User: What is the target, and where does the binder sit?

Advisor: It is a DZANK-type domain-containing protein from Oscillospiraceae, possibly one domain of it. The site is mostly loops, mixing hydrophobic and acidic side chains, and an 80-residue minibinder meets it mainly through helices 2 and 3.

User: The target sequence is: MEERKTATYEITSEAGGNRYRFYCDVSGALVCITKPYHADTPKEELILAWEKEGRQHFNKCRKCGKWIIDAVYNPVVFECTDCAPFEYETRYCKSCGAKINVDAGERFCPVCKKKLHYEGG

The starting binder is: NQLEGQEIDEAELIRLYEEAEKYASEEFREKLAQFVKILLRMIRANGGTMSKAWVWFQFKRYLRRQGVSQAEIDAIFAQQ

This is the structural model for those sequences.
């Protein structure tokens, strides 16, 4: 399924219409529970709930088409983090040469266990 | 690491955006605004500030991908 018109959703029926629960396609988190909506067809009703309330909470991955929250969206390339993981400034351990993720805040090299000294970037 | 432990708030990001906008073509400017809008939402979701090192790295990476020269990127960030 390459193109998705909405995020994954569930419906809760009420006397005044249907409430929609929209979920992030990558993290699985419940993102939005809409007001009740009613329309002539189920498709129209879904689109109404989506366009009025759901869509504003989501980004669409331009590579895989999934609908996702900001936390799993890489804005540098407009893709979800499954398609384009966040990139971090790359540093190397002065003692053993191991690659280090600076933003992870590691105080000791994961390979040689010596204390890290981060150089300016 | 000169940026270690430093944070950036929305006002600082907006000032950085305004400086970067001076180097943007008309076609580039809309995409830059979209990129910055997402970063602003991330800052808000994180309680009003985020890691400055992380934000600067993403911003510089974005500008490089848009074809902004390293000299121009250096000039943008020198104004901070």
């Amino acid at each position: 399924m390459e193109e998705r018109k909405t995020a994954t959703y569930e419906i809760t029926s009420e006397a005044g219409g249907n409430r929609y629960r929209f979920y992030c396609d990558v993290s699985g988190a419940l993102v939005c529970i809409t007001k009740p909506y009613h329309a002539d067809t189920p498709k129209e009703e879904l689109i109404l709930a989506w366009e009025k309330e759901g869509r504003q909470h989501f980004n669409k991955c331009r590579k895989c088409g999934k609908w996702i929250i900001d936390a799993v969206y890489n804005p540098v390339v407009f893709e979800c983090t499954d398609c384009a993981p966040f990139e971090y400034e790359t540093r190397y351990c002065k003692s053993c040469g191991a690659k280090i993720n600076v933003d992870a805040g590691e105080r000791f090299c994961p390979v040689c266990k010596k204390k890290l000294h981060y150089e300016g970037g | 690491n000169q940026l270690e432990g430093q944070e950036i708030d929305e006002a600082e990001l907006i000032r950085l955006y305004e400086e970067a906008e001076k180097y943007a073509s008309e076609e580039f400017r809309e995409k830059l605004a979209q990129f910055v809008k997402i970063l602003l939402r991330m800052i808000r979701a994180n309680g009003g500030t985020m890691s400055k090192a992380w934000v600067w790295f993403q911003f510089k990476r974005y500008l490089r991908r848009q074809g902004v020269s390293q000299a121009e990127i250096d000039a943008i960030f020198a104004q901070q």

How are binder mutations judged?

Advisor: Each step is compared with the best design so far, the reference, whose mutations carry forward. All structures and outcomes are computed, with no lab measurement.

User: How does p.Met42Val with p.Ala53Ser look for binding?

Advisor: Poor; predicted binding deteriorates sharply. Binder Met42, in helix 2, rests against target Asp70 and Pro75, while binder Ala53 only grazes target Asp103. The variant cannot be placed reliably. Valine may be too short, but neither mutation is tested alone.

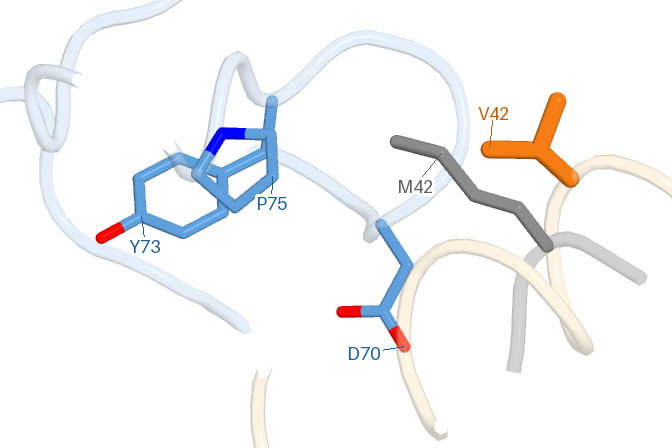
Binder p.Met42Val, old side chain gray and new orange, with target Asp70, Tyr73 and Pro75 in blue. Only one of the repeated predictions is pictured each time, with dashes for its possible hydrogen bonds; the discussion ignores those that don't recur across predictions.

User: Should p.Phe57Met be considered a gain-of-binding variant?

Advisor: No, it is predicted to lose binding. Binder Phe57, in helix 3, lies along target Glu87, Tyr88 and Glu89. Flexible methionine may cover that stretch less well than a flat ring, though its placement is uncertain.

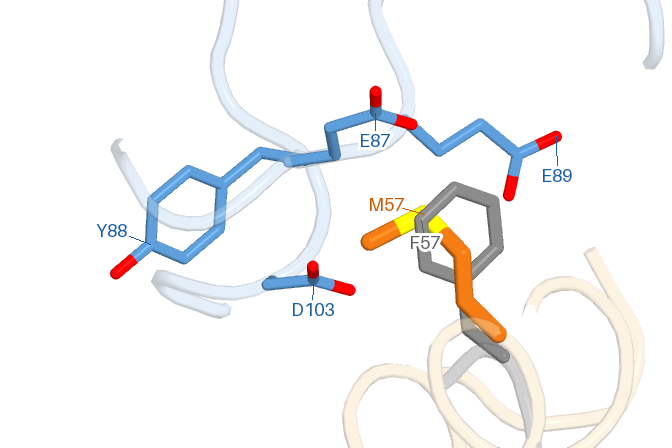
Binder p.Phe57Met with target Glu87, Tyr88 and Glu89.

User: Should p.Phe57Tyr be avoided?

Advisor: Yes, predicted binding drops. The ring remains, yet no dependable arrangement emerges. The added hydroxyl may fit poorly beside the same target loop.

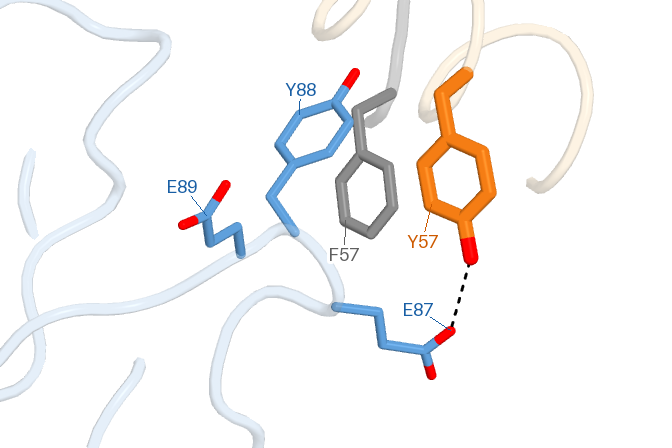
Binder p.Phe57Tyr with target Glu87, Tyr88 and Glu89.

User: Describe how p.Tyr62Asp binds compared with the reference.

Advisor: Far more weakly, by prediction. Binder Tyr62, in helix 3, covers target Val76 and Phe78. The variant's position is unresolved, but a short, charged aspartate probably suits that hydrophobic patch badly.

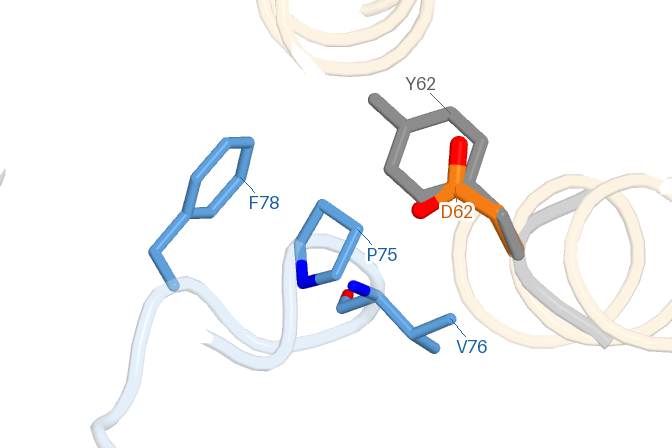
Binder p.Tyr62Asp with target Pro75, Val76 and Phe78.

User: Categorise p.Glu12Gln with p.Gln58Leu: affinity-enhancing, reducing or neutral.

Advisor: Strongly affinity-reducing in the model. Binder Glu12, in helix 1, has no consistent target contact. Binder Gln58, in helix 3, touches target Val76 and hydrogen-bonds to the backbone of target Glu87. Leucine's side chain cannot form that bond, a possible cause, though the mutations are paired and the complex uncertain.

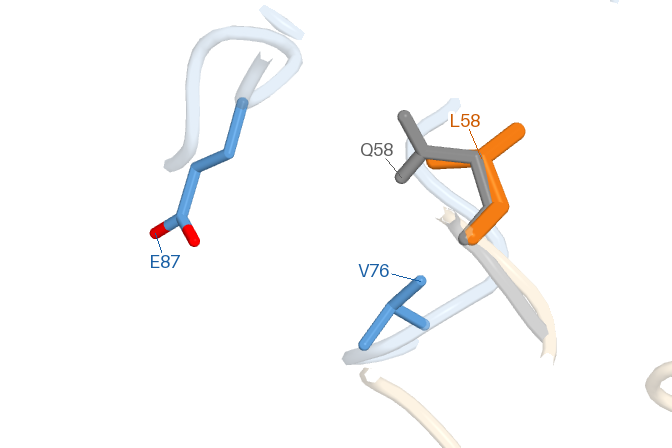
Binder p.Gln58Leu with target Val76 and Glu87.

User: Any binding penalty from p.Ile38Val with p.Gln58Leu?

Advisor: Yes, a predicted penalty, with no trustworthy geometry. Binder Ile38, in helix 2, nestles against target Tyr73, Pro75 and Phe78, and valine is one carbon smaller. Both leucine-bearing pairs lose, casting suspicion on p.Gln58Leu without isolating it.

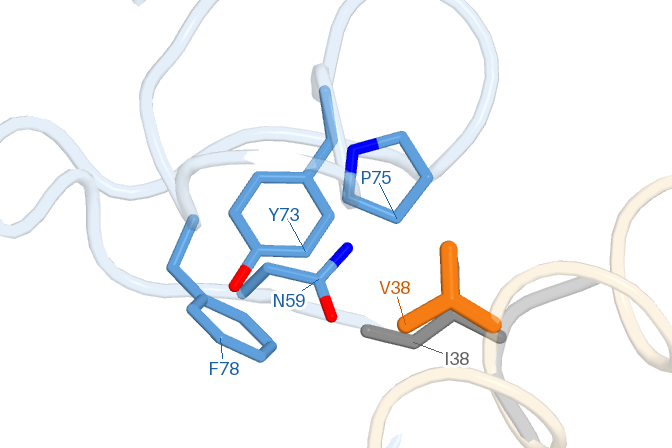
Binder p.Ile38Val with target Tyr73, Pro75 and Phe78.

User: How does p.Trp54Phe with p.Phe57Arg look?

Advisor: Poor; modelled binding deteriorates greatly. Binder Trp54, in helix 3, meets target Phe86, Tyr88 and Asp103. Shrinking it while replacing binder Phe57 with a charge plausibly strips aromatic cover from target Tyr88, but the new contacts are unclear.

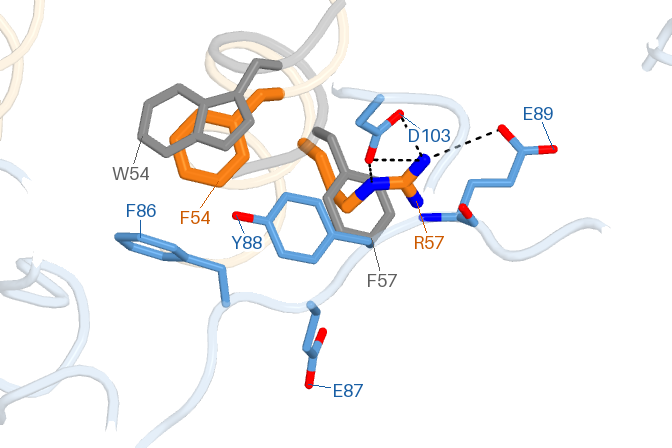
Binder p.Trp54Phe and p.Phe57Arg with target Phe86, Glu87 and Tyr88.

User: Is p.Ile38Lys a gain-of-binding variant?

Advisor: No, it loses heavily in predicted binding and finds no clear seat. Lysine would bring a charge among the rings of target Tyr73, Pro75 and Phe78, where shedding its water is probably costly.

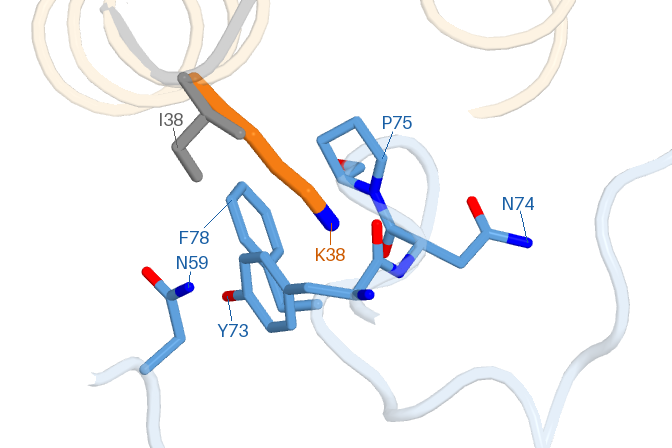
Binder p.Ile38Lys with target Tyr73, Pro75 and Phe78.

User: Should p.Trp54Arg be avoided?

Advisor: Yes, expected binding drops steeply. Arginine could in principle pair with target Asp103, but no reliable structure supports that. Target Phe86 and Tyr88 seem to prefer tryptophan's broad face.

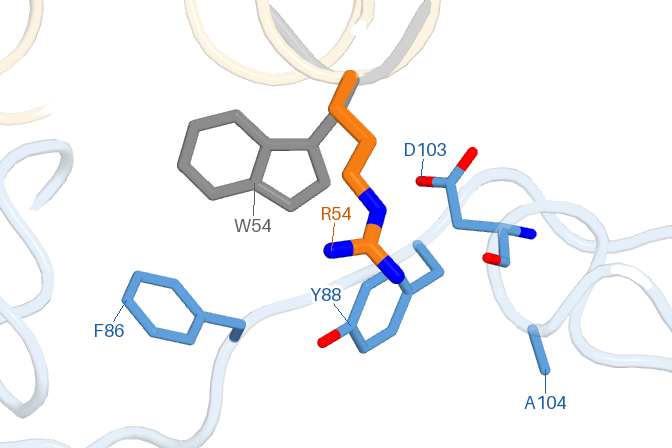
Binder p.Trp54Arg with target Phe86, Tyr88 and Asp103.

User: How does p.Phe57Trp bind compared with the reference?

Advisor: More weakly, the model suggests, and without a settled orientation. The larger ring may not fit along target Glu87 to Glu89. As with tyrosine, being aromatic seems insufficient.

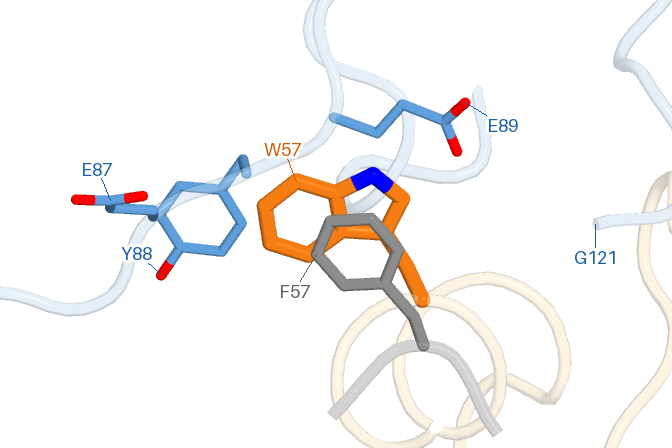
Binder p.Phe57Trp with target Glu87, Tyr88 and Glu89.

User: Categorise p.Ile38Val with p.Ser51Glu by its effect on affinity.

Advisor: Affinity-enhancing by prediction, so both enter the reference. Binder Val38 keeps target Tyr73 and Pro75 but releases Phe78. In a binder loop, Ser51 has no regular partner, whereas Glu51 hydrogen-bonds to target Tyr88. Elsewhere, binder Met42, Trp54 and Phe57 lose target Pro75, Asp103 and Glu89, respectively. The new bond may outweigh those losses, but credit belongs to the pair.

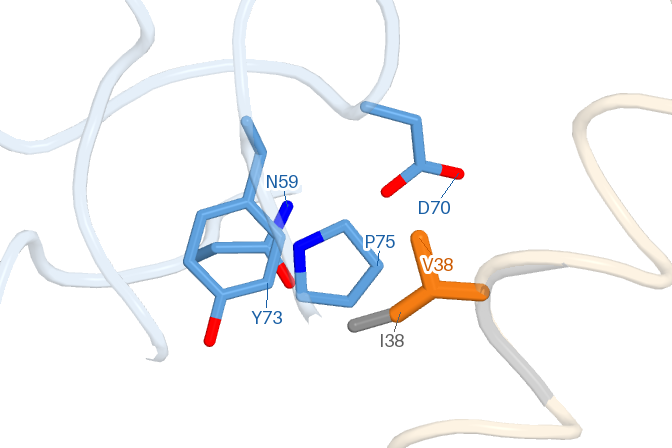
Binder p.Ile38Val with target Tyr73 and Pro75.

User: Any binding penalty from p.Arg64Ser?

Advisor: None; it is a large predicted bonus and joins the reference. Binder Arg64, in helix 3, touches target Ala104 and hydrogen-bonds to its backbone. Serine makes no lasting contact, and the binder shifts. Lost contacts do not explain the gain; perhaps removing a long side chain allows better seating.

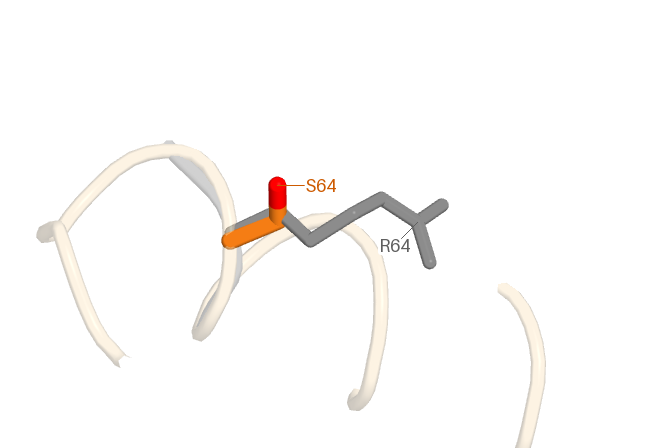
Binder p.Arg64Ser, with no target residue near enough to draw.

User: How does p.Phe35Ile look for binding?

Advisor: Poor; computed binding deteriorates sharply. Binder Phe35, in helix 2, spans target Pro75 and Val76, while isoleucine reaches only Pro75. Hydrophobicity apparently needs the ring's reach here.

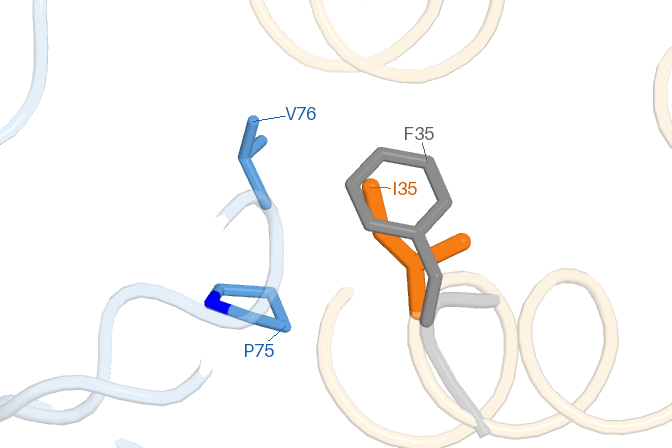
Binder p.Phe35Ile with target Pro75 and Val76.

User: Does p.Arg41Lys with p.Arg61His count as a gain of binding?

Advisor: No, the predicted loss is large. Binder Arg41, in helix 2, hydrogen-bonds to target Asn59 and forms a salt bridge with target Asp70. Binder Arg61, in helix 3, touches target Val76 and pairs with target Glu87. Lysine lacks arginine's forked tip, and histidine is shorter and mostly uncharged. Either could matter; the variant's contacts are unresolved.

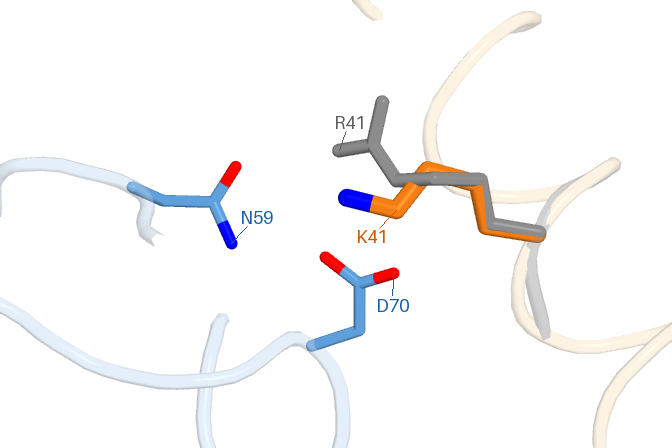
Binder p.Arg41Lys with target Asn59 and Asp70.

User: Should p.Gln34Trp with p.Phe57Tyr be avoided?

Advisor: Yes, modelled binding drops greatly, leaving no credible placement. Binder Gln34, in helix 2, leans on target Phe78, which tryptophan might crowd. Binder Phe57 lies against target Glu87 and Tyr88, and tyrosine alone already hurts the starting design, so tryptophan's share is unknown.

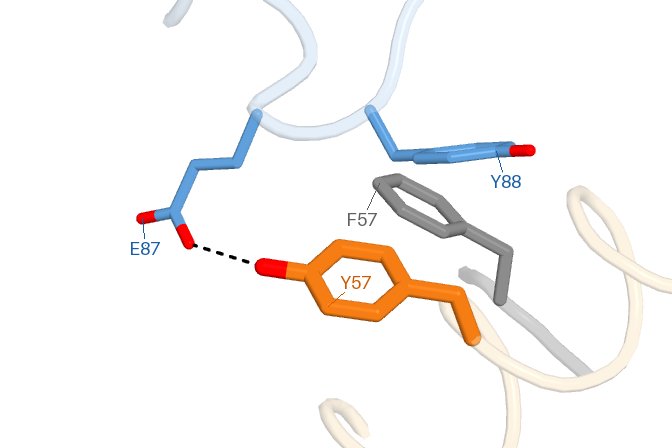
Binder p.Phe57Tyr with target Glu87 and Tyr88.

User: Describe how p.Gln58Phe binds relative to the reference.

Advisor: It is expected to bind far more weakly. Binder Gln58 now only brushes target Val76, Phe86, Glu87 and Tyr88, and the variant has no firm position, so contacts explain little. Together with the leucine pairs, this suggests that bulky nonpolar groups fit poorly here.

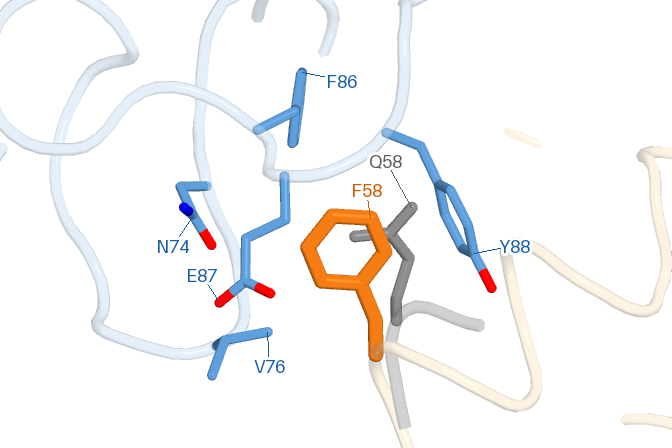
Binder p.Gln58Phe with target Val76, Phe86, Glu87 and Tyr88.

User: Which affinity category fits p.Phe57Leu?

Advisor: Strongly affinity-reducing, as computed. Leucine retains target Tyr88 but loses target Glu87, suggesting that phenylalanine's shape spans this loop better.

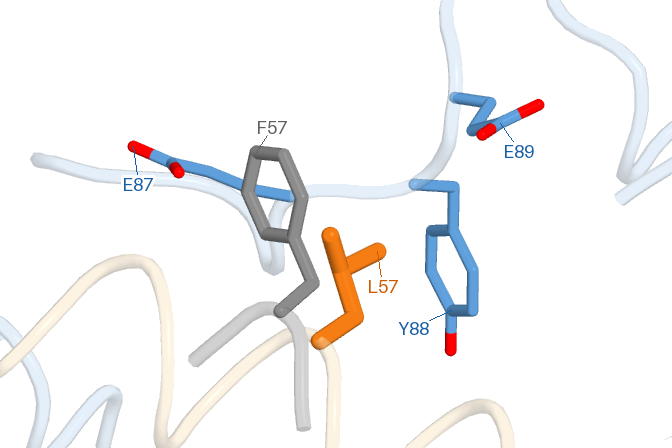
Binder p.Phe57Leu with target Glu87, Tyr88 and Glu89.

User: Any binding penalty from p.Tyr62Phe?

Advisor: None; it is a predicted bonus and becomes the reference. The ring still covers target Val76 and Phe78, and binder Glu51 gains a backbone hydrogen bond to target Tyr92. Dropping the hydroxyl may suit this nonpolar patch, consistent with aspartate's poor showing.

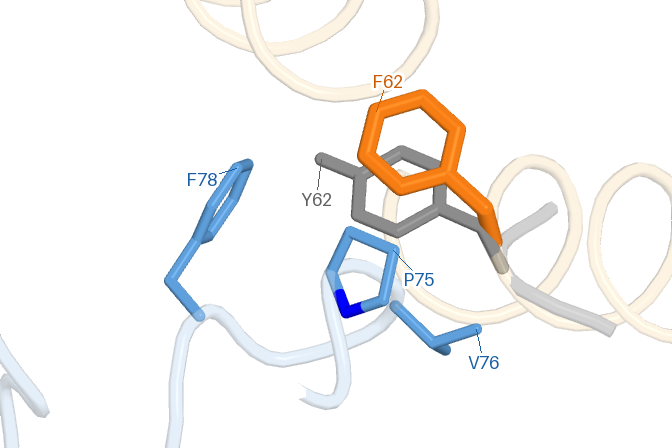
Binder p.Tyr62Phe with target Pro75, Val76 and Phe78.

User: Which design ranks highest overall?

Advisor: The one carrying p.Ile38Val, p.Ser51Glu, p.Tyr62Phe and p.Arg64Ser. It ranks far above the start, with a confidently predicted interface.

Its sequence is: NQLEGQEIDEAELIRLYEEAEKYASEEFREKLAQFVKVLLRMIRANGGTMEKAWVWFQFKRFLSRQGVSQAEIDAIFAQQ

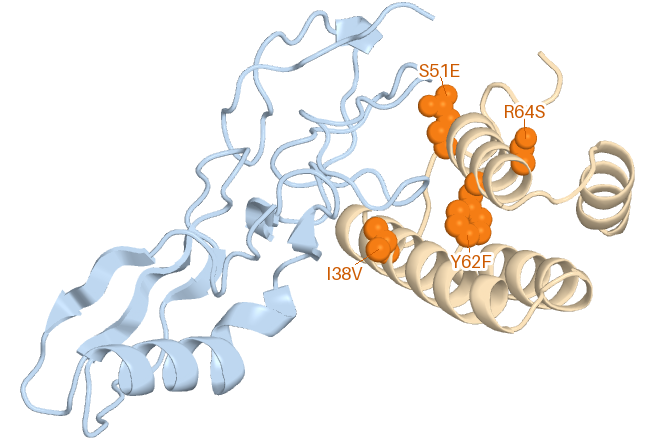
The final complex, target pale blue and binder pale orange, with side chains that differ from the start as orange spheres.

User: What does this target want from a binder?

Advisor: The predictions favor hydrophobic cover for target Tyr73, Pro75, Val76 and Phe78, supplied by binder Phe35, Val38 and Phe62. Along target Phe86 to Tyr88, they favor binder Trp54 and Phe57, the latter beating every replacement tried, with glutamine retained at binder position 58. Binder Arg41 and Arg61 complement target Asp70 and Glu87, though they are only tested together. Small serine is preferred to arginine at binder position 64, and binder Glu51, ending beside target Tyr92, is favored in combination with Val38.

In the binder, the predictions argue against lysine at 38, arginine at 54 or aspartate at 62, against trading the rings at 35 or 57 for aliphatic chains, and against nonpolar bulk at 58.